A glutamate on a helix is the standout residue at this site on a bacterial DUF6948 domain-containing protein. It sits beside a run of small, mostly alanine side chains, with a loop and a proline nearby. The binder is an antibody Fv. All structures and binding effects here are computed estimates that nobody has checked at the bench.

Target: MIGKTCIIRTNSAGVFLGTVKERKGKEVLLTDARRIWYWDGAATLSQLANEGTSKPGNCKFPAPVAEVLLTEAIEIIPATEAAIASIAAVPAWKK

Starting Fv: VH: QVQLKESGPGLVAPSQSLSITCTVSGFSLTSYFVHWVRQPPGKGLEWLGVIFTKGETAYNSALMSRLSINRDNSKSQVFLKLNSLQTDDTAIYYCARGDLGKRFPLDYWGQGTLVTVSA VL: DIQMTQSPASLSASVGETVTITCRASENIESWLAWYQHKQGKSPQLLVYNADNLAEGVPSRFSGSGSGTQFSLKINSLQPEDFGSYYCQHTLLLPITFGGGTKLEIK

Here is the predicted structure of the unmutated complex.
Amino acid sequence: MIGKTCIIRTNSAGVFLGTVKERKGKEVLLTDARRIWYWDGAATLSQLANEGTSKPGNCKFPAPVAEVLLTEAIEIIPATEAAIASIAAVPAWKK
Amino acid sequence: QVQLKESGPGLVAPSQSLSITCTVSGFSLTSYFVHWVRQPPGKGLEWLGVIFTKGETAYNSALMSRLSINRDNSKSQVFLKLNSLQTDDTAIYYCARGDLGKRFPLDYWGQGTLVTVSA
Amino acid sequence: DIQMTQSPASLSASVGETVTITCRASENIESWLAWYQHKQGKSPQLLVYNADNLAEGVPSRFSGSGSGTQFSLKINSLQPEDFGSYYCQHTLLLPITFGGGTKLEIK
Repeated sequence: MIGKTCIIRTNSAGVFLGTVKERKGKEVLLTDARRIWYWDGAATLSQLANEGTSKPGNCKFPAPVAEVLLTEAIEIIPATEAAIASIAAVPAWKK
Repeated sequence: QVQLKESGPGLVAPSQSLSITCTVSGFSLTSYFVHWVRQPPGKGLEWLGVIFTKGETAYNSALMSRLSINRDNSKSQVFLKLNSLQTDDTAIYYCARGDLGKRFPLDYWGQGTLVTVSA
Repeated sequence: DIQMTQSPASLSASVGETVTITCRASENIESWLAWYQHKQGKSPQLLVYNADNLAEGVPSRFSGSGSGTQFSLKINSLQPEDFGSYYCQHTLLLPITFGGGTKLEIK
């Protein structure tokens, strides 16, 4: 997992895409982390991690942050490079 | 300046394997994708597959049982291998560059190499 | 897989004319579409990405438009060097697929 870009579901802080820098227990330190506040164009996070999104315009992904420490990760899914390319092109969601 | 150049065998017999080398310059294979596309005579363009910056691959499902893409980053080379050749595999074969930030357009292409599959 | 249907398959025009080539996607691809020019004996060249962004070095007489499932490439005031084949390609997801092409010939 270290050095891989993954989709991470947390117990109560939502979903992220980021590069895993460190892991310890349930804690995951991500770099270049992007929150997945809402996704469409994939049935599940598994499909999103394998393929990306067929509806990037409906997704709500804020701009990335340099680092985030997730204190209670519950699943970590390595994303394919195809999915990473798809997700990277989703415009930043901001108000 | 970005360049890609294909080098292939020209003529290959049916049932044999095709190997084509794409040599790139002006960019790193660890920073950009390389796609393979072919054009059969008198027909349109067909995407074959891609190798990404960390070495993962994705293939056209119609060809994936016969197709593999590999690379040697130190030599700036990407390799296409297509097994069990048939005469309808005759085509001009291109390699082309992709960029992570733009999803899947192909911004630079090689000149192409003609491969003829004939007995 | 997303199917790309291109029309017309061939087109005759004179230098100085304006032409429009169309491309239809089998499902909504938003603006994720590219156009390529392919002259005989040369490599394909990217003209437009993301439906309406001109690639570097492409003359301003080329323009792309459209979104969703309907897209167009317009070439104003055709020049002798514009004759050749044109292809659209969706860039939304793998597998990427191309339109059948449009051969633009001198009248």

Numbering runs sequentially along each chain, without an antibody scheme. Binder residues are marked heavy or light, and unmarked ones, like that glutamate, E81, are the target's. The baseline is the best design so far.

## Mutant 1

The heavy swaps are G to A at position 55, A to E at 58 and R to V at 103. In CDR-H2, the backbone of heavy G55 hydrogen-bonds to E81, while heavy A58 has no steady contact. In CDR-H3, heavy R103 hydrogen-bonds to target T53 and S86 and rests against P56, S86 and A89.

This variant is predicted to be a stronger binder than the starting design and becomes the baseline. Heavy V103 touches only A89, heavy A55 and E58 just graze the target, and light L93 gains G52, while heavy L100 loses I84. Valine may suit the alanine surface, but the contacts don't clearly explain the gain.

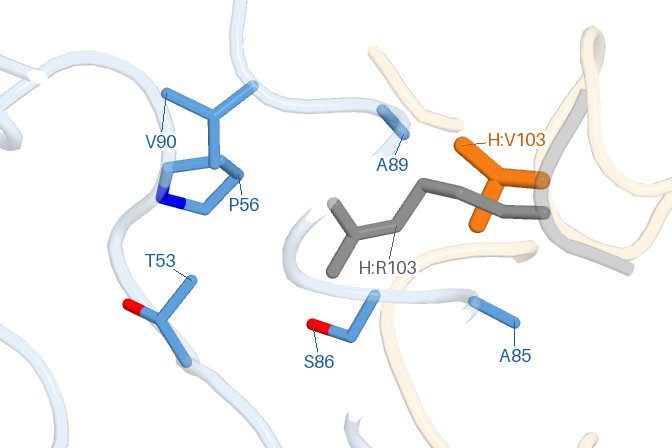
Heavy R to V at 103 near target T53, P56, S86 and A89, with the old side chain gray, the new one orange and the target blue. Here and below, any dashes link polar atoms that lie close in one sampled model; the text follows the consensus of the predictions, so the two can differ.

## Mutant 2

This one has K to T at heavy 54, L to I at heavy 100 and E to W at light 30. Heavy K54 lies against E81 and bonds to it through its backbone, and heavy L100 covers A85 and A88. Light E30, in CDR-L1, touches K55 and P56 and hydrogen-bonds to the G57 backbone.

The complex is expected to form much less readily. Heavy T54 adds a bond to E81, but light W30 lies along S54 to G57 without the glutamate's bond. Heavy I100 misses A88, heavy F33 loses A85 and heavy E56 loses its bonds to E81. Those losses probably outweigh the additions.

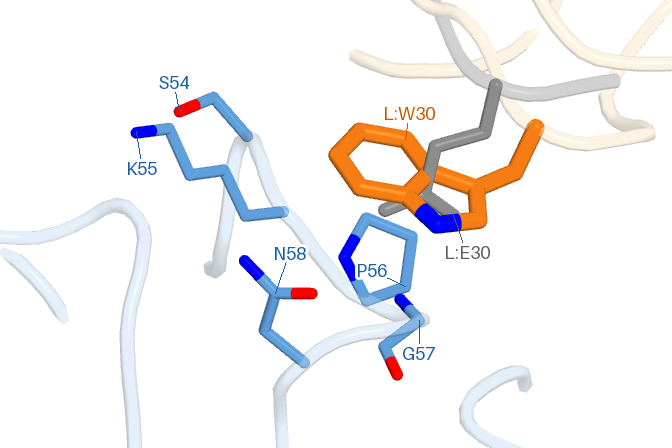
Light E to W at 30, beside target S54 through N58.

## Mutant 3

The heavy swaps are K to N at 54, A to N at 55 and L to Y at 100. The lysine holds E81, the alanine brushes it, and the leucine covers A85 and A88.

Predicted binding worsens sharply. Heavy N54 and Y100 both hydrogen-bond to E81, but heavy positions 53, 54 and 56 each lose a bond to it, and the A88 and G52 contacts go. The new partners may be disrupting the way CDR-H2 cradles the glutamate.

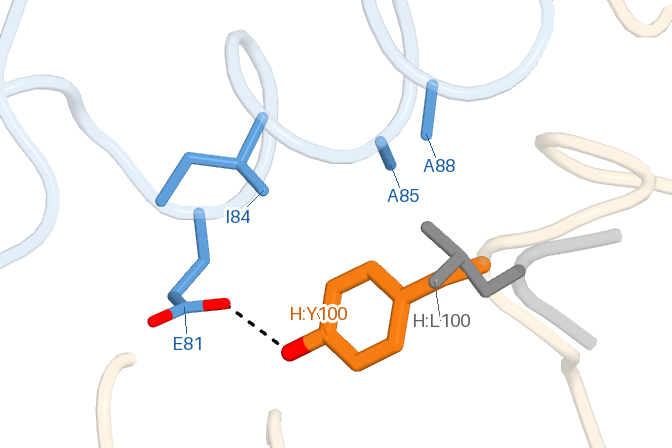
Heavy L to Y at 100, with target E81, I84, A85 and A88.

## Mutant 4

Here we have F to L at heavy 52, V to E at heavy 103 and E to D at light 30. Heavy F52 sits on E81 and A82, heavy V103 on A89, and light E30 reaches the G57 backbone.

The variant is modeled as a far weaker binder than the baseline. It has no reliable pose to read contacts from. A charge against A89 could be costly, as could shortening the other two side chains.

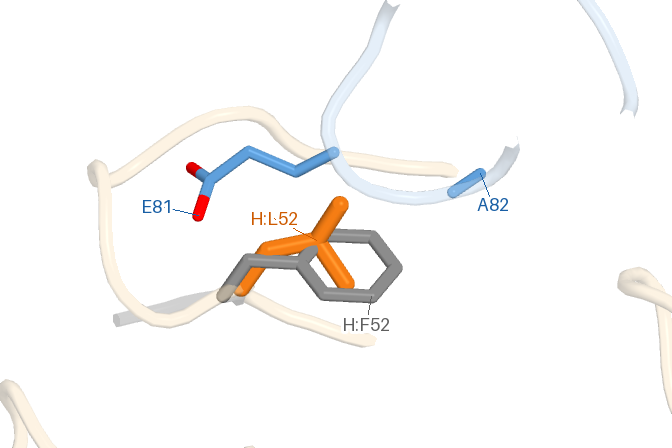
Heavy F to L at 52, overlaid on the baseline pose by target E81 and A82.

## Mutant 5

The heavy swaps are E to H at 56 and F to M at 104. Heavy E56 exchanges backbone hydrogen bonds with E81 despite their like charges, and heavy F104 rests on A85.

The complex should form far less readily, by the computation, and its geometry is uncertain. Removing a repulsion sounds helpful, but the glutamate's bonds or the flat ring over A85 may matter more.

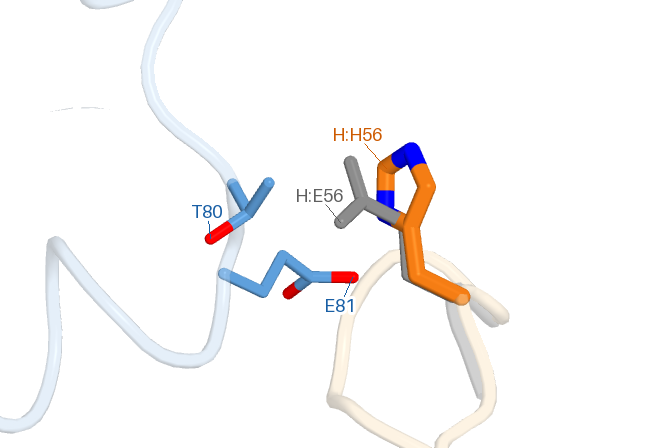
Heavy E to H at 56, overlaid on the baseline pose by target T80 and E81.

## Mutant 6

Next come A to I at heavy 55, L to I at heavy 100 and F to M at heavy 104. The alanine barely reaches E81, the leucine covers A85 and A88, and the phenylalanine shares A85.

Predicted binding drops steeply, with no dependable pose. Methionine at heavy 104 is common to this mutant and the previous one, which makes it a suspect, though a branched residue could also strain the CDR-H2 turn.

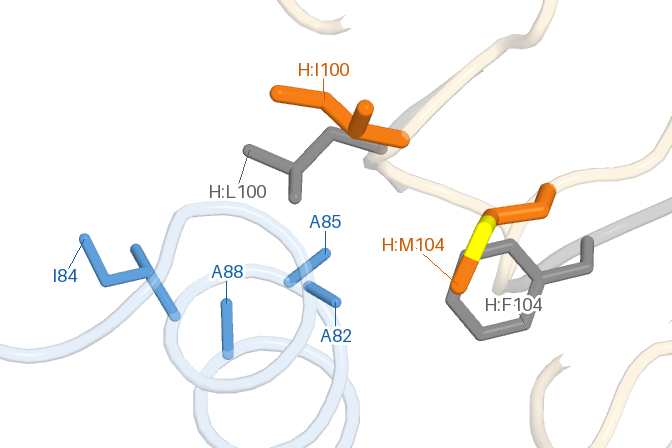
Heavy L to I at 100 and F to M at 104, with target A82, I84, A85 and A88.

## Mutant 7

The heavy swaps are E to D at 56, which bonds to E81, and L to G at 100, which covers A85 and A88.

This is predicted to be a much weaker binder, and the model cannot place it confidently. Aspartate keeps the charge with less reach, and glycine presumably leaves the alanines uncovered.

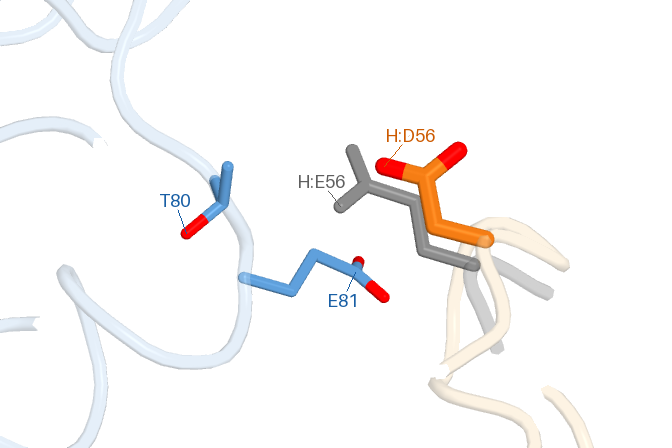
Heavy E to D at 56, next to target T80 and E81.

## Mutant 8

This mutant combines T to D at heavy 53, E to Y at heavy 56 and L to I at light 92. Both heavy residues hydrogen-bond to E81, while light L92, in CDR-L3, lies on S54 and P56.

The complex is expected to form far less readily, and no clear pose emerges. Replacing a hydroxyl donor with a negative charge beside E81 is a plausible cause.

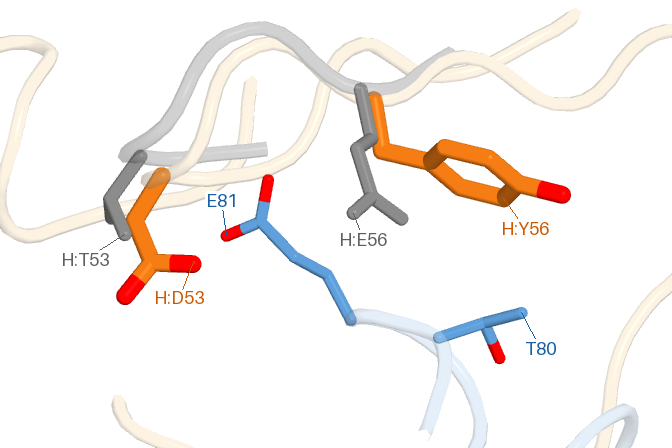
Heavy E to Y at 56 and T to D at 53, overlaid on the baseline pose by target T80 and E81.

## Mutant 9

The swaps are F to Y at heavy 52 and L to Q at light 93. The ring sits on E81 and A82, and the leucine lies along the target's loop from G52 to S54.

Computed binding gets much worse, and the docking is unresolved. Both swaps add polar groups to packed positions, where they may shed water without finding a partner.

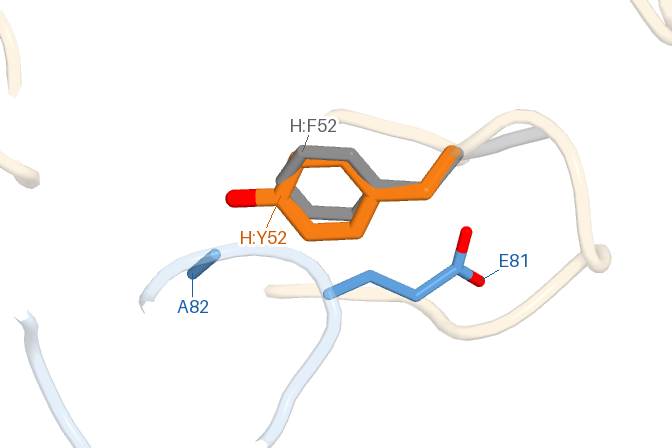
Heavy F to Y at 52, overlaid on the baseline pose by target E81 and A82.

## Mutant 10

The heavy swaps are K to G at 54, L to I at 100 and P to A at 105. The lysine packs against E81 and bonds to it through its backbone, the leucine covers A85 and A88, and the proline has no steady contact.

This variant is a stronger predicted binder than the baseline and replaces it. Heavy G54 keeps the backbone bond, heavy I100 covers both alanines, and heavy E58 settles onto A82. Heavy A105 stays off the target. Glycine may ease the turn around E81, though no swap is isolated. Isoleucine at heavy 100 also appears in mutants 2 and 6, so their trouble probably involves its companions.

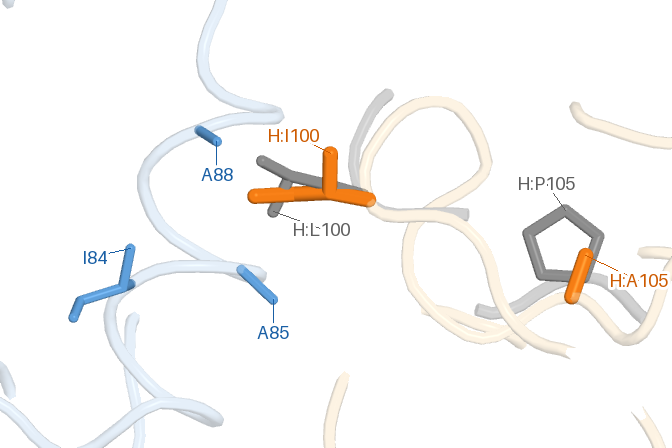
Heavy L to I at 100 and P to A at 105, with target I84, A85 and A88.

## Mutant 11

Now we have E to K at heavy 56, I to Y at heavy 100 and L to F at light 93. The old residues contact E81, the A85 and A88 pair, and G52 to S54, respectively.

The modeled complex forms much less readily and has no trustworthy pose. Lysine could in principle pair with E81, but any benefit may be swamped by fitting rings where aliphatic side chains sat.

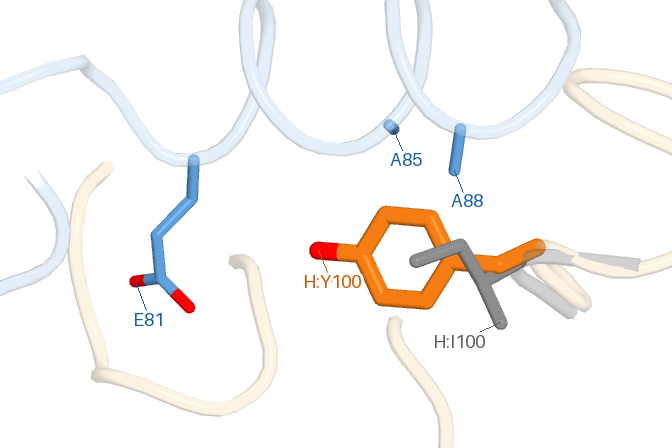
Heavy I to Y at 100, overlaid on the baseline pose by target E81, A85 and A88.

## Mutant 12

The swaps are E to D at heavy 56, I to P at heavy 100 and E to G at light 30. The heavy glutamate bonds to E81, the isoleucine covers A85 and A88, and the light glutamate bonds to G57.

Predicted binding falls a long way, and the placement is unclear. Proline may distort CDR-H3, while glycine has no side chain to reach G57.

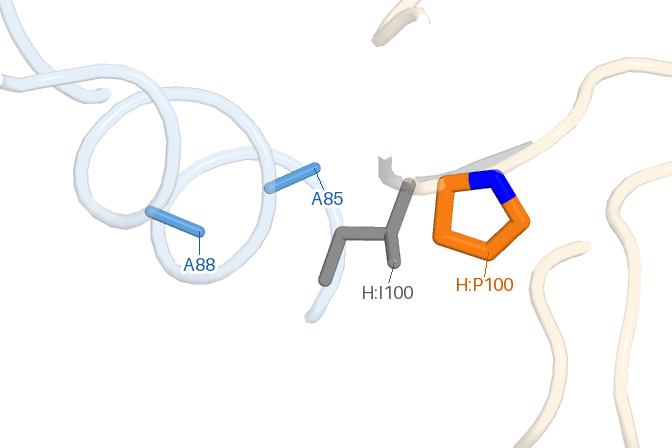
Heavy I to P at 100, overlaid on the baseline pose by target A85 and A88.

## Mutant 13

This one carries T to A at heavy 53, E to R at light 30 and L to I at light 92. The threonine bonds to E81, the glutamate meets K55, P56 and G57, and the leucine touches S54 and P56.

It is expected to bind far more weakly than the baseline, and it finds no convincing pose. Alanine lacks a hydroxyl for E81, and arginine puts positive charge near K55, so both could hurt.

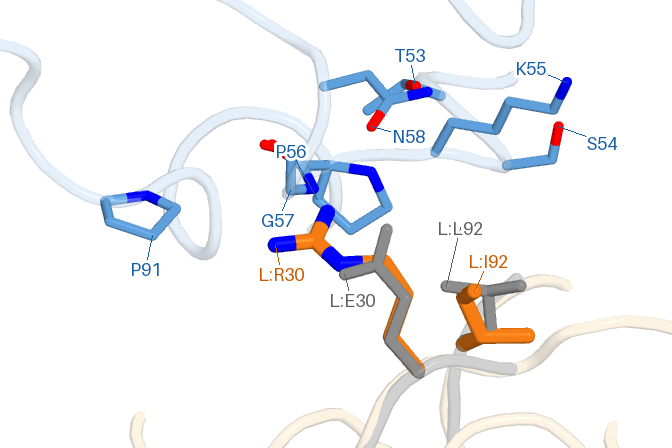
Light E to R at 30 and L to I at 92, overlaid on the baseline pose by target T53 through N58.

## Mutant 14

The swaps are G to Y at heavy 54, A to R at heavy 55 and L to N at light 93. The glycine's backbone bonds to E81, the alanine skims it, and the leucine lines G52 to S54.

The complex is predicted to form far less readily, with its arrangement in doubt. Large residues may crowd the turn, and asparagine offers the target's loop less nonpolar surface.

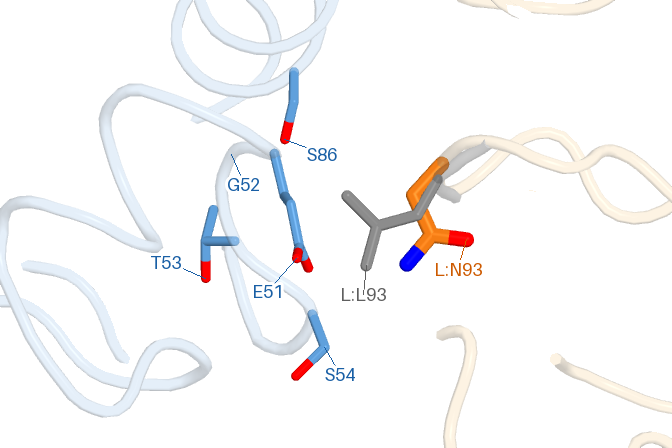
Light L to N at 93, overlaid on the baseline pose by target E51 through S54 and S86.

## Mutant 15

Here F to I at heavy 52 joins L to Q at light 93. The old residues rest on E81 and A82 and on G52 to S54, respectively.

Modeled binding worsens greatly, leaving no pose to trust. The glutamine recurs from mutant 9 and may be responsible, but isoleucine also lacks the ring's broad face.

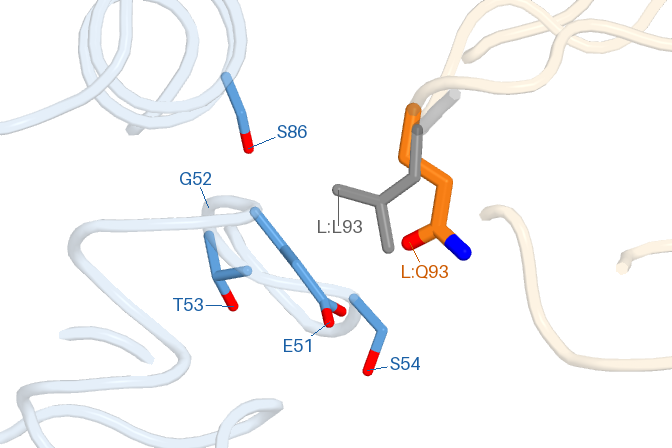
Light L to Q at 93, overlaid on the baseline pose by target E51 through S54 and S86.

## Mutant 16

The light swaps are E to H at 30, W to I at 32 and L to M at 94. The glutamate bonds to G57, the tryptophan spans P56 and A89, and the leucine grazes A82.

The variant is a far weaker binder in the prediction, and its contacts cannot be read reliably. Changing two CDR-L1 residues together may loosen the hold around P56.

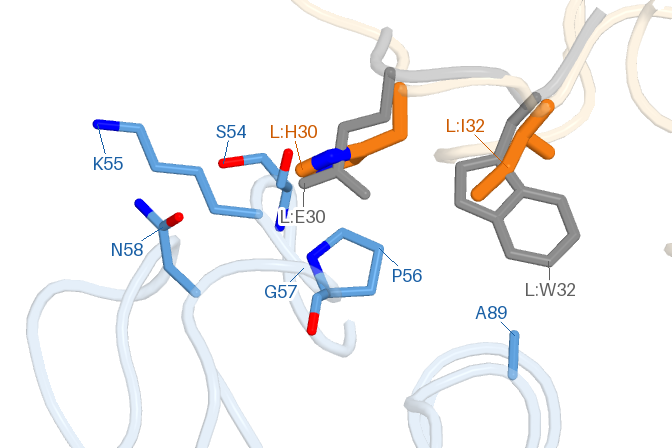
Light E to H at 30 and W to I at 32, overlaid on the baseline pose by target K55, P56, G57 and A89.

## Mutant 17

The swaps are G to K at heavy 101, which has no steady contact, and W to L at light 32, which spans P56 and A89.

The complex is expected to form more readily, so this becomes the baseline. Light L32 keeps A89 but lets go of P56, and heavy K101 makes no lasting contact. The ring looks dispensable here, but the contacts don't explain the improvement.

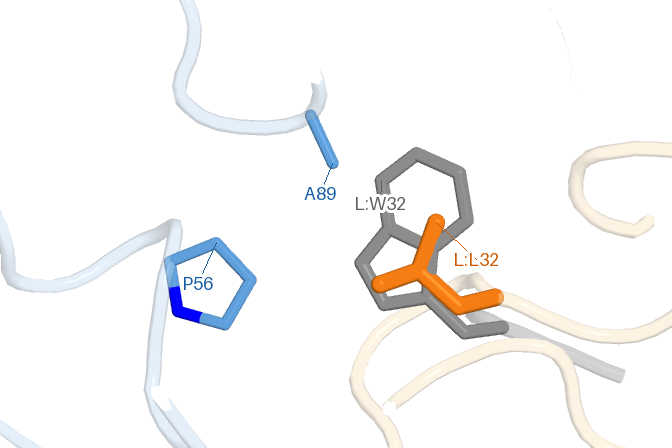
Light W to L at 32, with target P56 and A89.

## What this target wants

Mutant 17, which carries the swaps of mutants 1 and 10, is the best overall. It has a confidently modeled interface and far better predicted binding than the start.

Final Fv: VH: QVQLKESGPGLVAPSQSLSITCTVSGFSLTSYFVHWVRQPPGKGLEWLGVIFTGAETEYNSALMSRLSINRDNSKSQVFLKLNSLQTDDTAIYYCARGDIKKVFALDYWGQGTLVTVSA VL: DIQMTQSPASLSASVGETVTITCRASENIESLLAWYQHKQGKSPQLLVYNADNLAEGVPSRFSGSGSGTQFSLKINSLQPEDFGSYYCQHTLLLPITFGGGTKLEIK

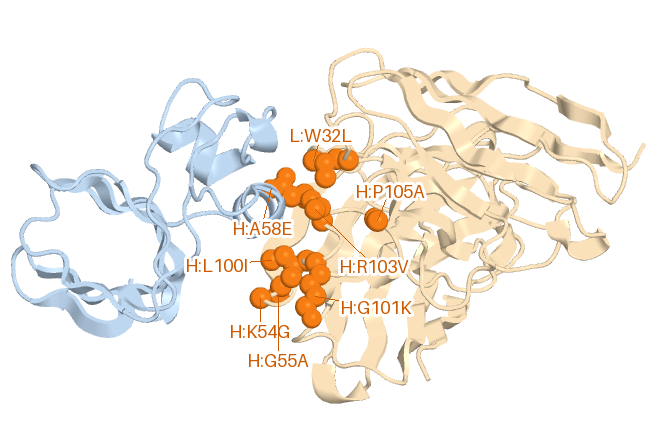
The final complex, with the target pale blue, the binder pale orange and side chains that differ from the start as orange spheres.

Since swaps always come in groups, advice on any single position is an inference. Around E81, the predictions favor a compact CDR-H2 turn: a phenylalanine at heavy 52, a hydroxyl at 53, small residues at 54 and 55, and glutamate at 56 despite its charge. Heavy E58 rests on neighboring A82.

Over A85, A88 and A89, they favor nonpolar cover from heavy F33, I100, V103 and F104 and light L32. Along G52 to G57, they favor leucines at light 92 and 93 and a glutamate at light 30 that can reach the backbone.

They disfavor bulk in the CDR-H2 turn, tyrosine, glycine or proline at heavy 100, and polar replacements for the packing residues. Adding hydrogen bonds to E81 is no help in these models when existing ones are lost along the way.